The surface that the binder covered was a mostly helical patch on a LuxR family transcriptional regulator from Alcaligenaceae, where aromatic and aliphatic side chains lay among polar ones.

Target sequence: MLEPSVNLSTNPFQQLTPRETQVMWLVSKGMPNKLCATKLGCSTRTIEVHRSRIFRKLKVRNAIELVSLLQQTLMQQASTTH

Starting sequence of the 85-residue minibinder: SLLNLIMAFAFGILILEQIARNTKSPRLRRRARRRARAFRRQRRRVRRALRRGGGSYSEAEQRRMYTHIDDEGMEMVDAWAAENQ

Backbone model:
Amino acid sequence: MLEPSVNLSTNPFQQLTPRETQVMWLVSKGMPNKLCATKLGCSTRTIEVHRSRIFRKLKVRNAIELVSLLQQTLMQQASTTH
Amino acid sequence: SLLNLIMAFAFGILILEQIARNTKSPRLRRRARRRARAFRRQRRRVRRALRRGGGSYSEAEQRRMYTHIDDEGMEMVDAWAAENQ
Repeated sequence: MLEPSVNLSTNPFQQLTPRETQVMWLVSKGMPNKLCATKLGCSTRTIEVHRSRIFRKLKVRNAIELVSLLQQTLMQQASTTH
Repeated sequence: SLLNLIMAFAFGILILEQIARNTKSPRLRRRARRRARAFRRQRRRVRRALRRGGGSYSEAEQRRMYTHIDDEGMEMVDAWAAENQ
């Protein structure tokens, strides 16, 4: 159903809620969960829940794969915009 | 590296454009579009510097630009998230 290869030329991050986008931004910078929690005013458990939802929606297993997906998406965007 | 900085600007632009498309606030949409245009100009300058051998930006200058991207981008994401609480 949700084919990973179909999203290479689009913005797969459109699936993320605004809160998930906040967390994704911080995770992409390599910010540890504790610092994410402090910055967003929530518990580390809440950050872990958001990370899990982000990874599931984007079909990645971890932060390393998330960063790889970001890099891939940005390279495709640069390709199509000249 | 300057290549990494170019990618950081590209990430910021992608998120700002996503905010502009999805926000319910015309004010936030205009802010996001304006900031995306500024990031595009800044990215263009860095891209030119990279083509010329990359000597134009010290490590300290690059760190300030990363901080700038993070601060300006995260401010907009925070505003967008507050709208959808």

All structures here were computer models, and every effect on binding was predicted from them rather than measured.

The binder met the target with its first and third helices. From helix 1, M7, A10, F11, L14 and I15 covered a largely hydrophobic stretch that included the target's F13, M24, W25, L70 and L74, while binder Q18 made a hydrogen bond to the backbone of target F13. From helix 3, M74, V77, W80, A81 and N84 lay along the target's P18 to L26, and binder D70 and D78 made hydrogen bonds to target W25 and Q22, respectively. Each mutant added one mutation in the binder to the running best, initially the starting design.

The takeaway for F11L was that predicted binding deteriorated. In helix 1, the phenylalanine ring had rested against the target's M24, W25 and L70, whereas leucine only grazed S28, L70 and L74. Binder V77 also lost its contact with target W25. Leucine was still hydrophobic, but probably too small to fill the space of a broad, flat ring. F11 stayed.

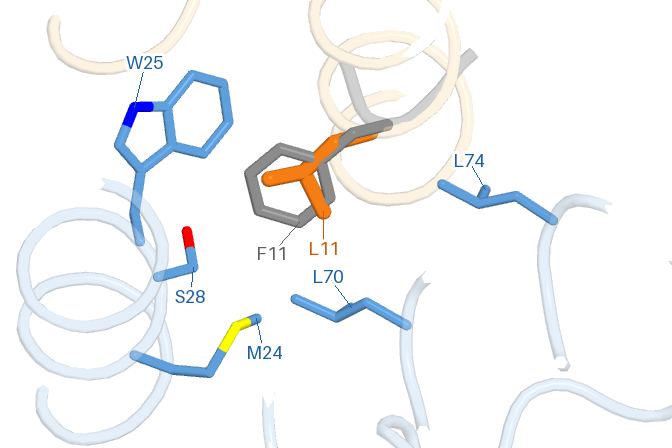
F11L, with the old side chain in gray, the new one in orange, and target residues M24, W25, S28, L70 and L74 in blue. The close-ups each come from a single predicted structure, whose polar contacts are dashed; the text follows the consensus of the predictions, so the two can differ.

With A81V, the binder was predicted to hold the target more firmly. Alanine, near the end of helix 3, had touched the target's P18 and Q22, and valine kept both while also reaching R19. Its extra methyl groups plausibly covered more of the proline ring and the neighboring side chains. Although binder M7 lost contact with target Q71, this mutant became the running best.

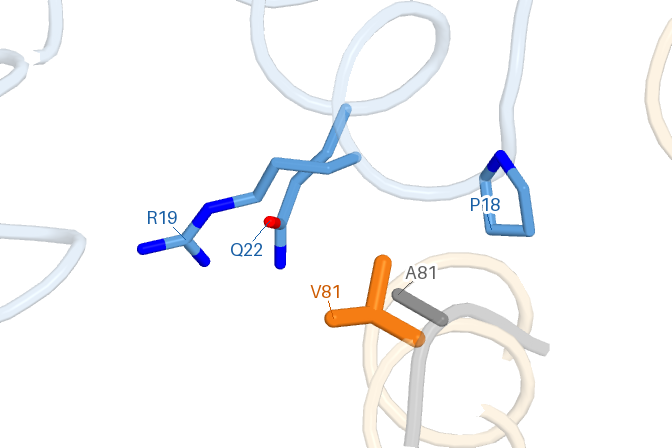
A81V beside target residues P18, R19 and Q22.

The predicted outcome of L14I for engagement of the target was essentially no change. Leucine in helix 1 had lain against the target's N11, F13 and L74; isoleucine kept N11 and F13 but exchanged L74 for Q77. A hydrophobic side chain of equal size apparently served about as well despite its different branching. The running best kept L14.

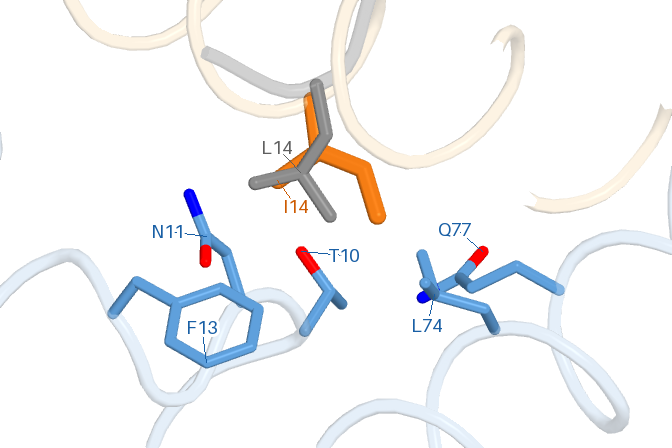
L14I among target residues T10, N11, F13, L74 and Q77.

In comparison to the running best, the binder carrying I69N showed a large loss of predicted affinity. Both isoleucine and asparagine at this helix 3 position only brushed target W25. Elsewhere, binder M7, F11 and M74 actually gained contacts with the target's Q71, S28 and K39, respectively, so the contacts did not explain the loss. Asparagine, polar and a poor helix former, may have unsettled the binder itself. The mutation was dropped.

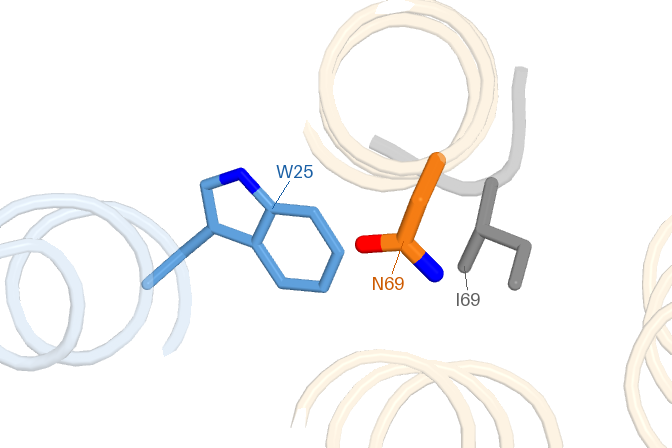
I69N near target residue W25.

Carrying R47F, the binder was expected to attach less firmly. This position in helix 2 made no lasting contact with the target as either arginine or phenylalanine. The hydrogen bond from binder D70 to target W25 disappeared, which suggested an indirect effect on how the binder sat. R47 was retained.

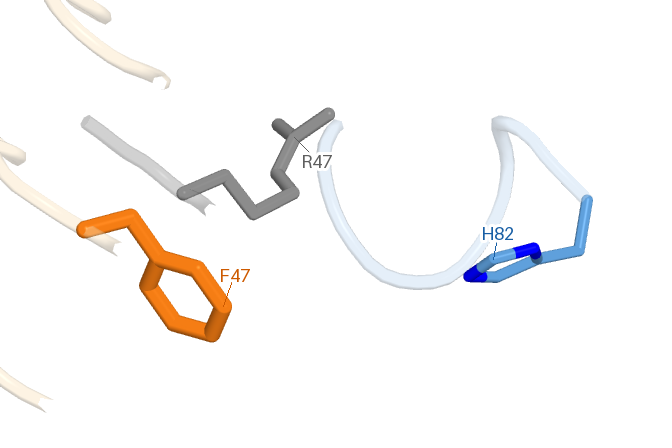
R47F, shown with target residue H82.

The change V77A made the modelled hold on the target much looser. Valine in helix 3 had nestled against the target's Q22 and W25, and alanine reached only Q22. Binder N84 also came away from target P18. Shortening the side chain probably left a gap beside the tryptophan and seated the helix less well, so V77 remained.

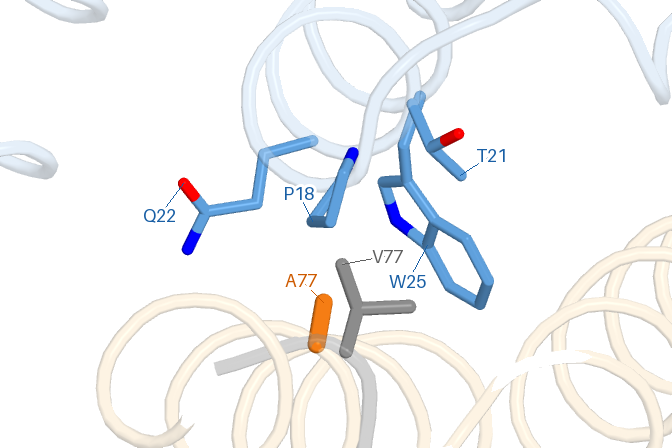
V77A facing target residues P18, T21, Q22 and W25.

For L14T, the lesson was that computed binding weakened. Where leucine had fitted closely against the target's N11, F13 and L74, threonine only skimmed these residues and Q77. The hydrogen bond between binder Q18 and target T21 was lost too. Since isoleucine, which branches at the same carbon, had been tolerated, threonine's smaller size and polar hydroxyl were the likelier causes. Leucine stayed in place.

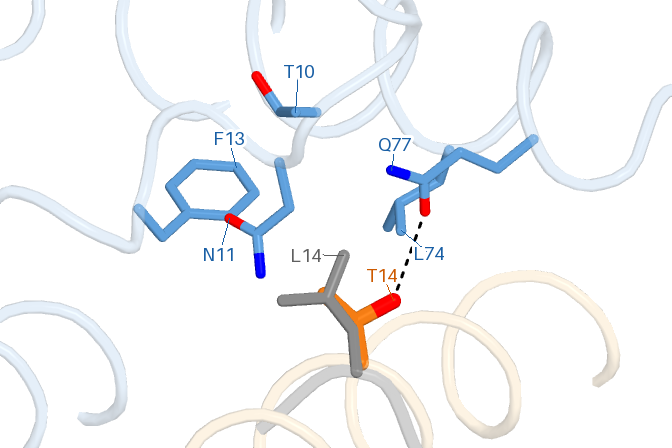
L14T among target residues T10, N11, F13, L74 and Q77.

With Q85R, the binder gripped the target less firmly in the prediction. Neither glutamine nor arginine at the binder's C-terminal tip contacted the target consistently. Binder M7 gained contact with target Q71, and binder M74 with target K39, which offered no explanation for the decline. The mutation was not kept.

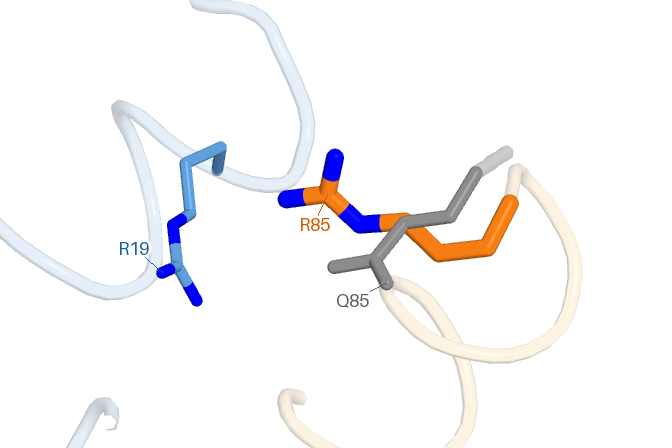
Q85R, shown with target residue R19.

The outcome of R21K was a predicted loss of engagement. Arginine in helix 1 had lightly touched the target's N11 and Q14, while lysine found no regular partner. Binder M7 and M74 again picked up target Q71 and K39, but binder D70 lost its hydrogen bond to target W25. Preserving the positive charge was evidently not enough, and the running best kept R21.

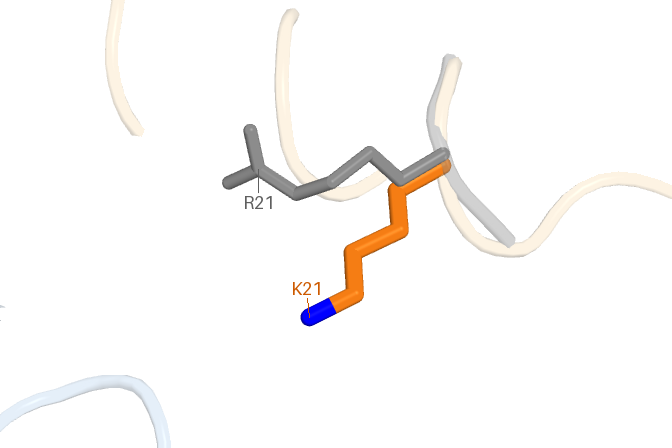
R21K, with the old binder laid onto the new pose and no target residue close enough to be drawn.

Relative to the running best, the I69L mutant showed lower predicted affinity. Leucine, like isoleucine, made only glancing contact with target W25, and binder Q18 lost its hydrogen bond to target T21. Leucine is hydrophobic and favors helices, so polarity and helix propensity could not be the whole story at this position. Isoleucine's particular shape may have mattered, with leucine a closer substitute than asparagine. I69 was retained.

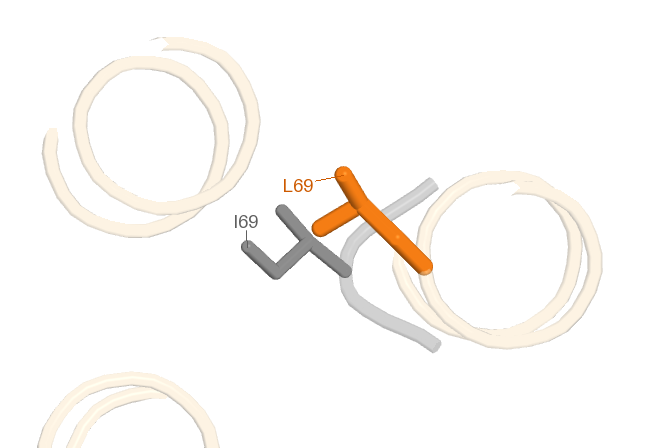
I69L, with no target residue close enough to be drawn.

Carrying R21E, the binder was expected to attach with about equal firmness. Glutamate replaced arginine's light contacts with the target's N11 and Q14 by a hydrogen bond to Q14. Because reversing the charge was tolerated while lysine was not, some contact with this polar edge may have counted for more than the sign of the charge. The running best was unchanged.

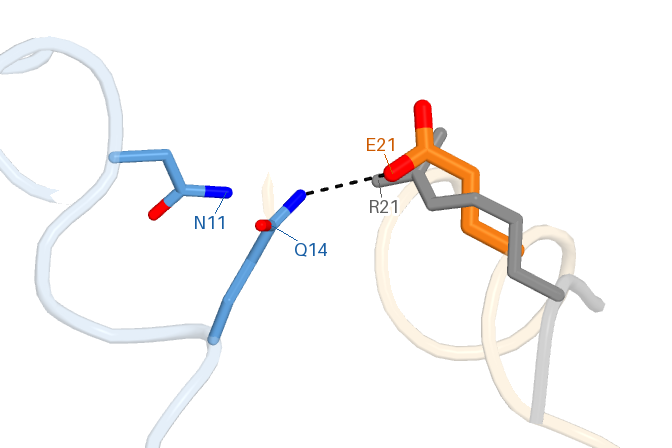
R21E beside target residues N11 and Q14.

The change M74L tightened the predicted hold on the target. In helix 3, methionine and leucine both lay against the target's W25 and L26, so the gain did not come from new partners. Leucine, being branched and less flexible, may have fitted that hydrophobic surface more snugly and with less freedom to lose on binding. This mutant, which also carried A81V, became the running best.

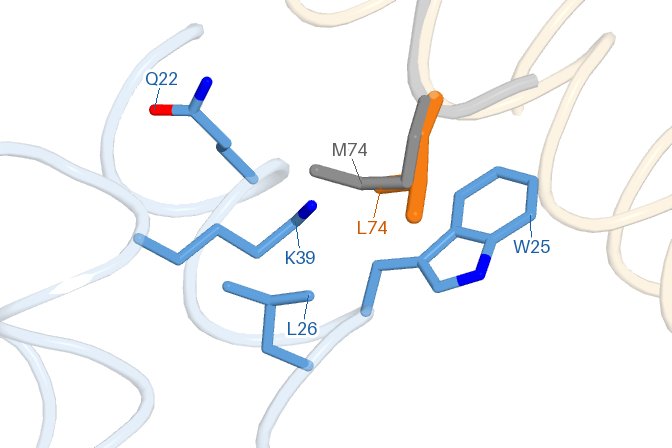
M74L with target residues Q22, W25, L26 and K39.

The takeaway for Q18F was that predicted binding deteriorated sharply. Glutamine in helix 1 had made hydrogen bonds to the target's F13 backbone and to T21, while leaning on Q14. Phenylalanine touched F13 and Q14 but could form neither bond, and binder L14 lost contact with target N11. The ring probably covered polar groups without giving them a partner. Q18 stayed.

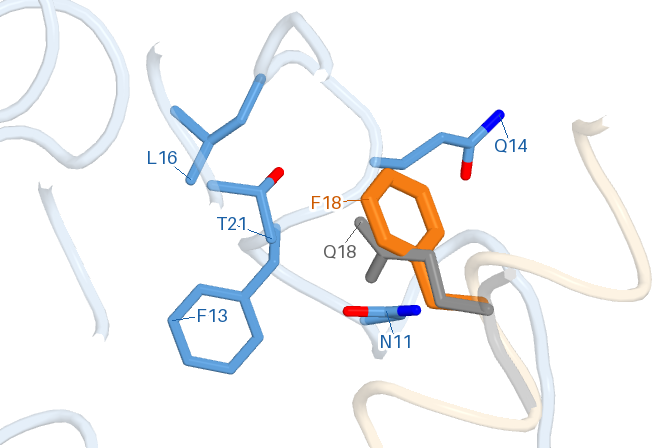
Q18F among target residues N11, F13, Q14, L16 and T21.

With Q18K, the binder was predicted to hold the target about as firmly as the running best. Lysine gave up glutamine's hydrogen bond to target T21, though it still touched that residue, and bonded to the target backbone at F13, Q14 and L16. Its amino group suited backbone carbonyl oxygens. Taken with Q18F, this suggested that the position needed a hydrogen bond donor. Lysine offered no clear advantage and was not carried forward.

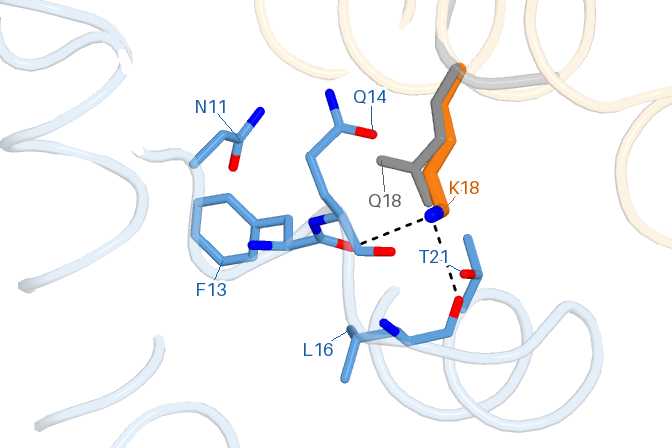
Q18K among target residues N11, F13, Q14, L16 and T21.

For G73V, the computed outcome was no real change in engagement. Glycine in helix 3 had hardly reached target W25, whereas valine pressed against it. Binder I69 also settled onto W25 and binder F11 onto target S28, but binder V77 lost its contact with W25. Packing around the tryptophan seemed to have been redistributed with little net benefit, and G73 remained.

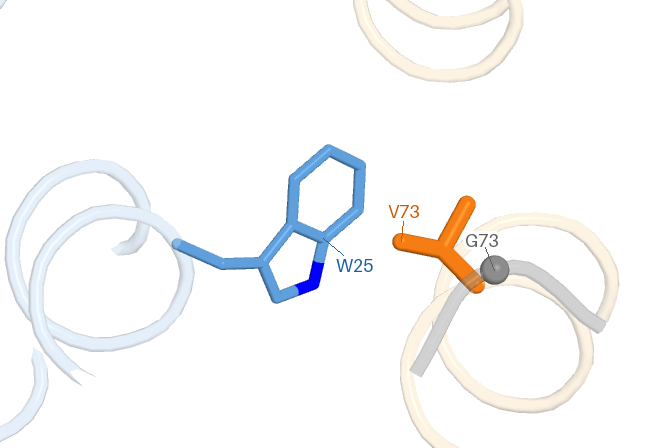
G73V beside target residue W25.

Against the running best, which now held A81V and M74L, the binder carrying F11L showed a large loss of predicted affinity. Phenylalanine had fitted against the target's M24, W25, L70 and L74. Leucine lost W25 and only brushed M24, S28, L70 and L74. The improvements in helix 3 had apparently not relieved the need for a large side chain here, and F11 was kept.

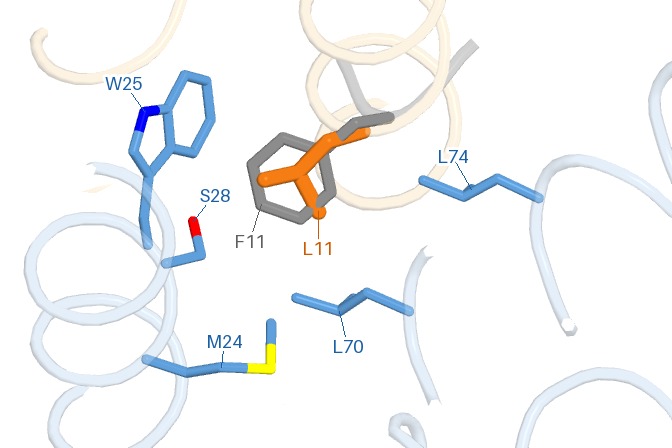
F11L with target residues M24, W25, S28, L70 and L74.

The best design overall therefore carried A81V and M74L. It was predicted to bind far better than the starting design, and its interface was modelled with confidence.

Final sequence: SLLNLIMAFAFGILILEQIARNTKSPRLRRRARRRARAFRRQRRRVRRALRRGGGSYSEAEQRRMYTHIDDEGLEMVDAWVAENQ

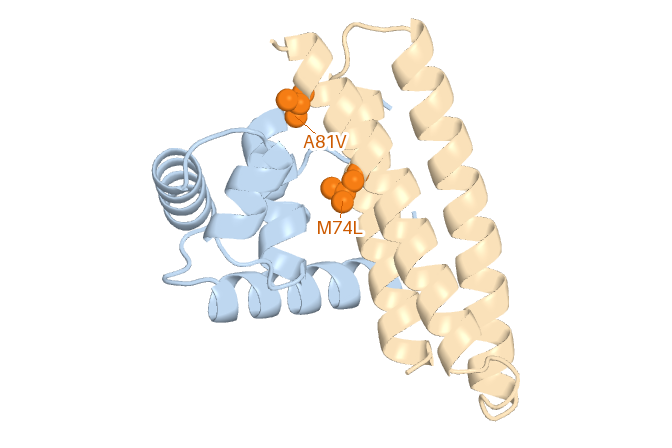
The final complex, with the target in pale blue, the binder in pale orange, and the side chains that differ from the start as orange spheres.

The predictions favored a binder that enclosed target W25 and the surface around it with well-fitted hydrophobic side chains. In helix 1, that meant a large ring at position 11, facing the target's M24, W25, L70 and L74, and leucine or isoleucine at 14, beside target F13. In helix 3, it meant leucine at 74 against target W25 and L26, valine at 77 against target Q22 and W25, and valine at 81 over target P18. Among polar contacts, the predictions favored a donor such as glutamine or lysine at binder position 18 for the target's backbone. The best model also kept the hydrogen bonds of binder D70 and D78 and showed a salt bridge from D70 to target K29, although neither aspartate was mutated.

The predictions disfavored smaller side chains at binder positions 11, 14 and 77, a nonpolar ring at 18, and replacement of I69. Positions with little or no target contact were not automatically free to change, as R21K, R47F and Q85R illustrated, and extra contacts alone did not guarantee stronger predicted binding.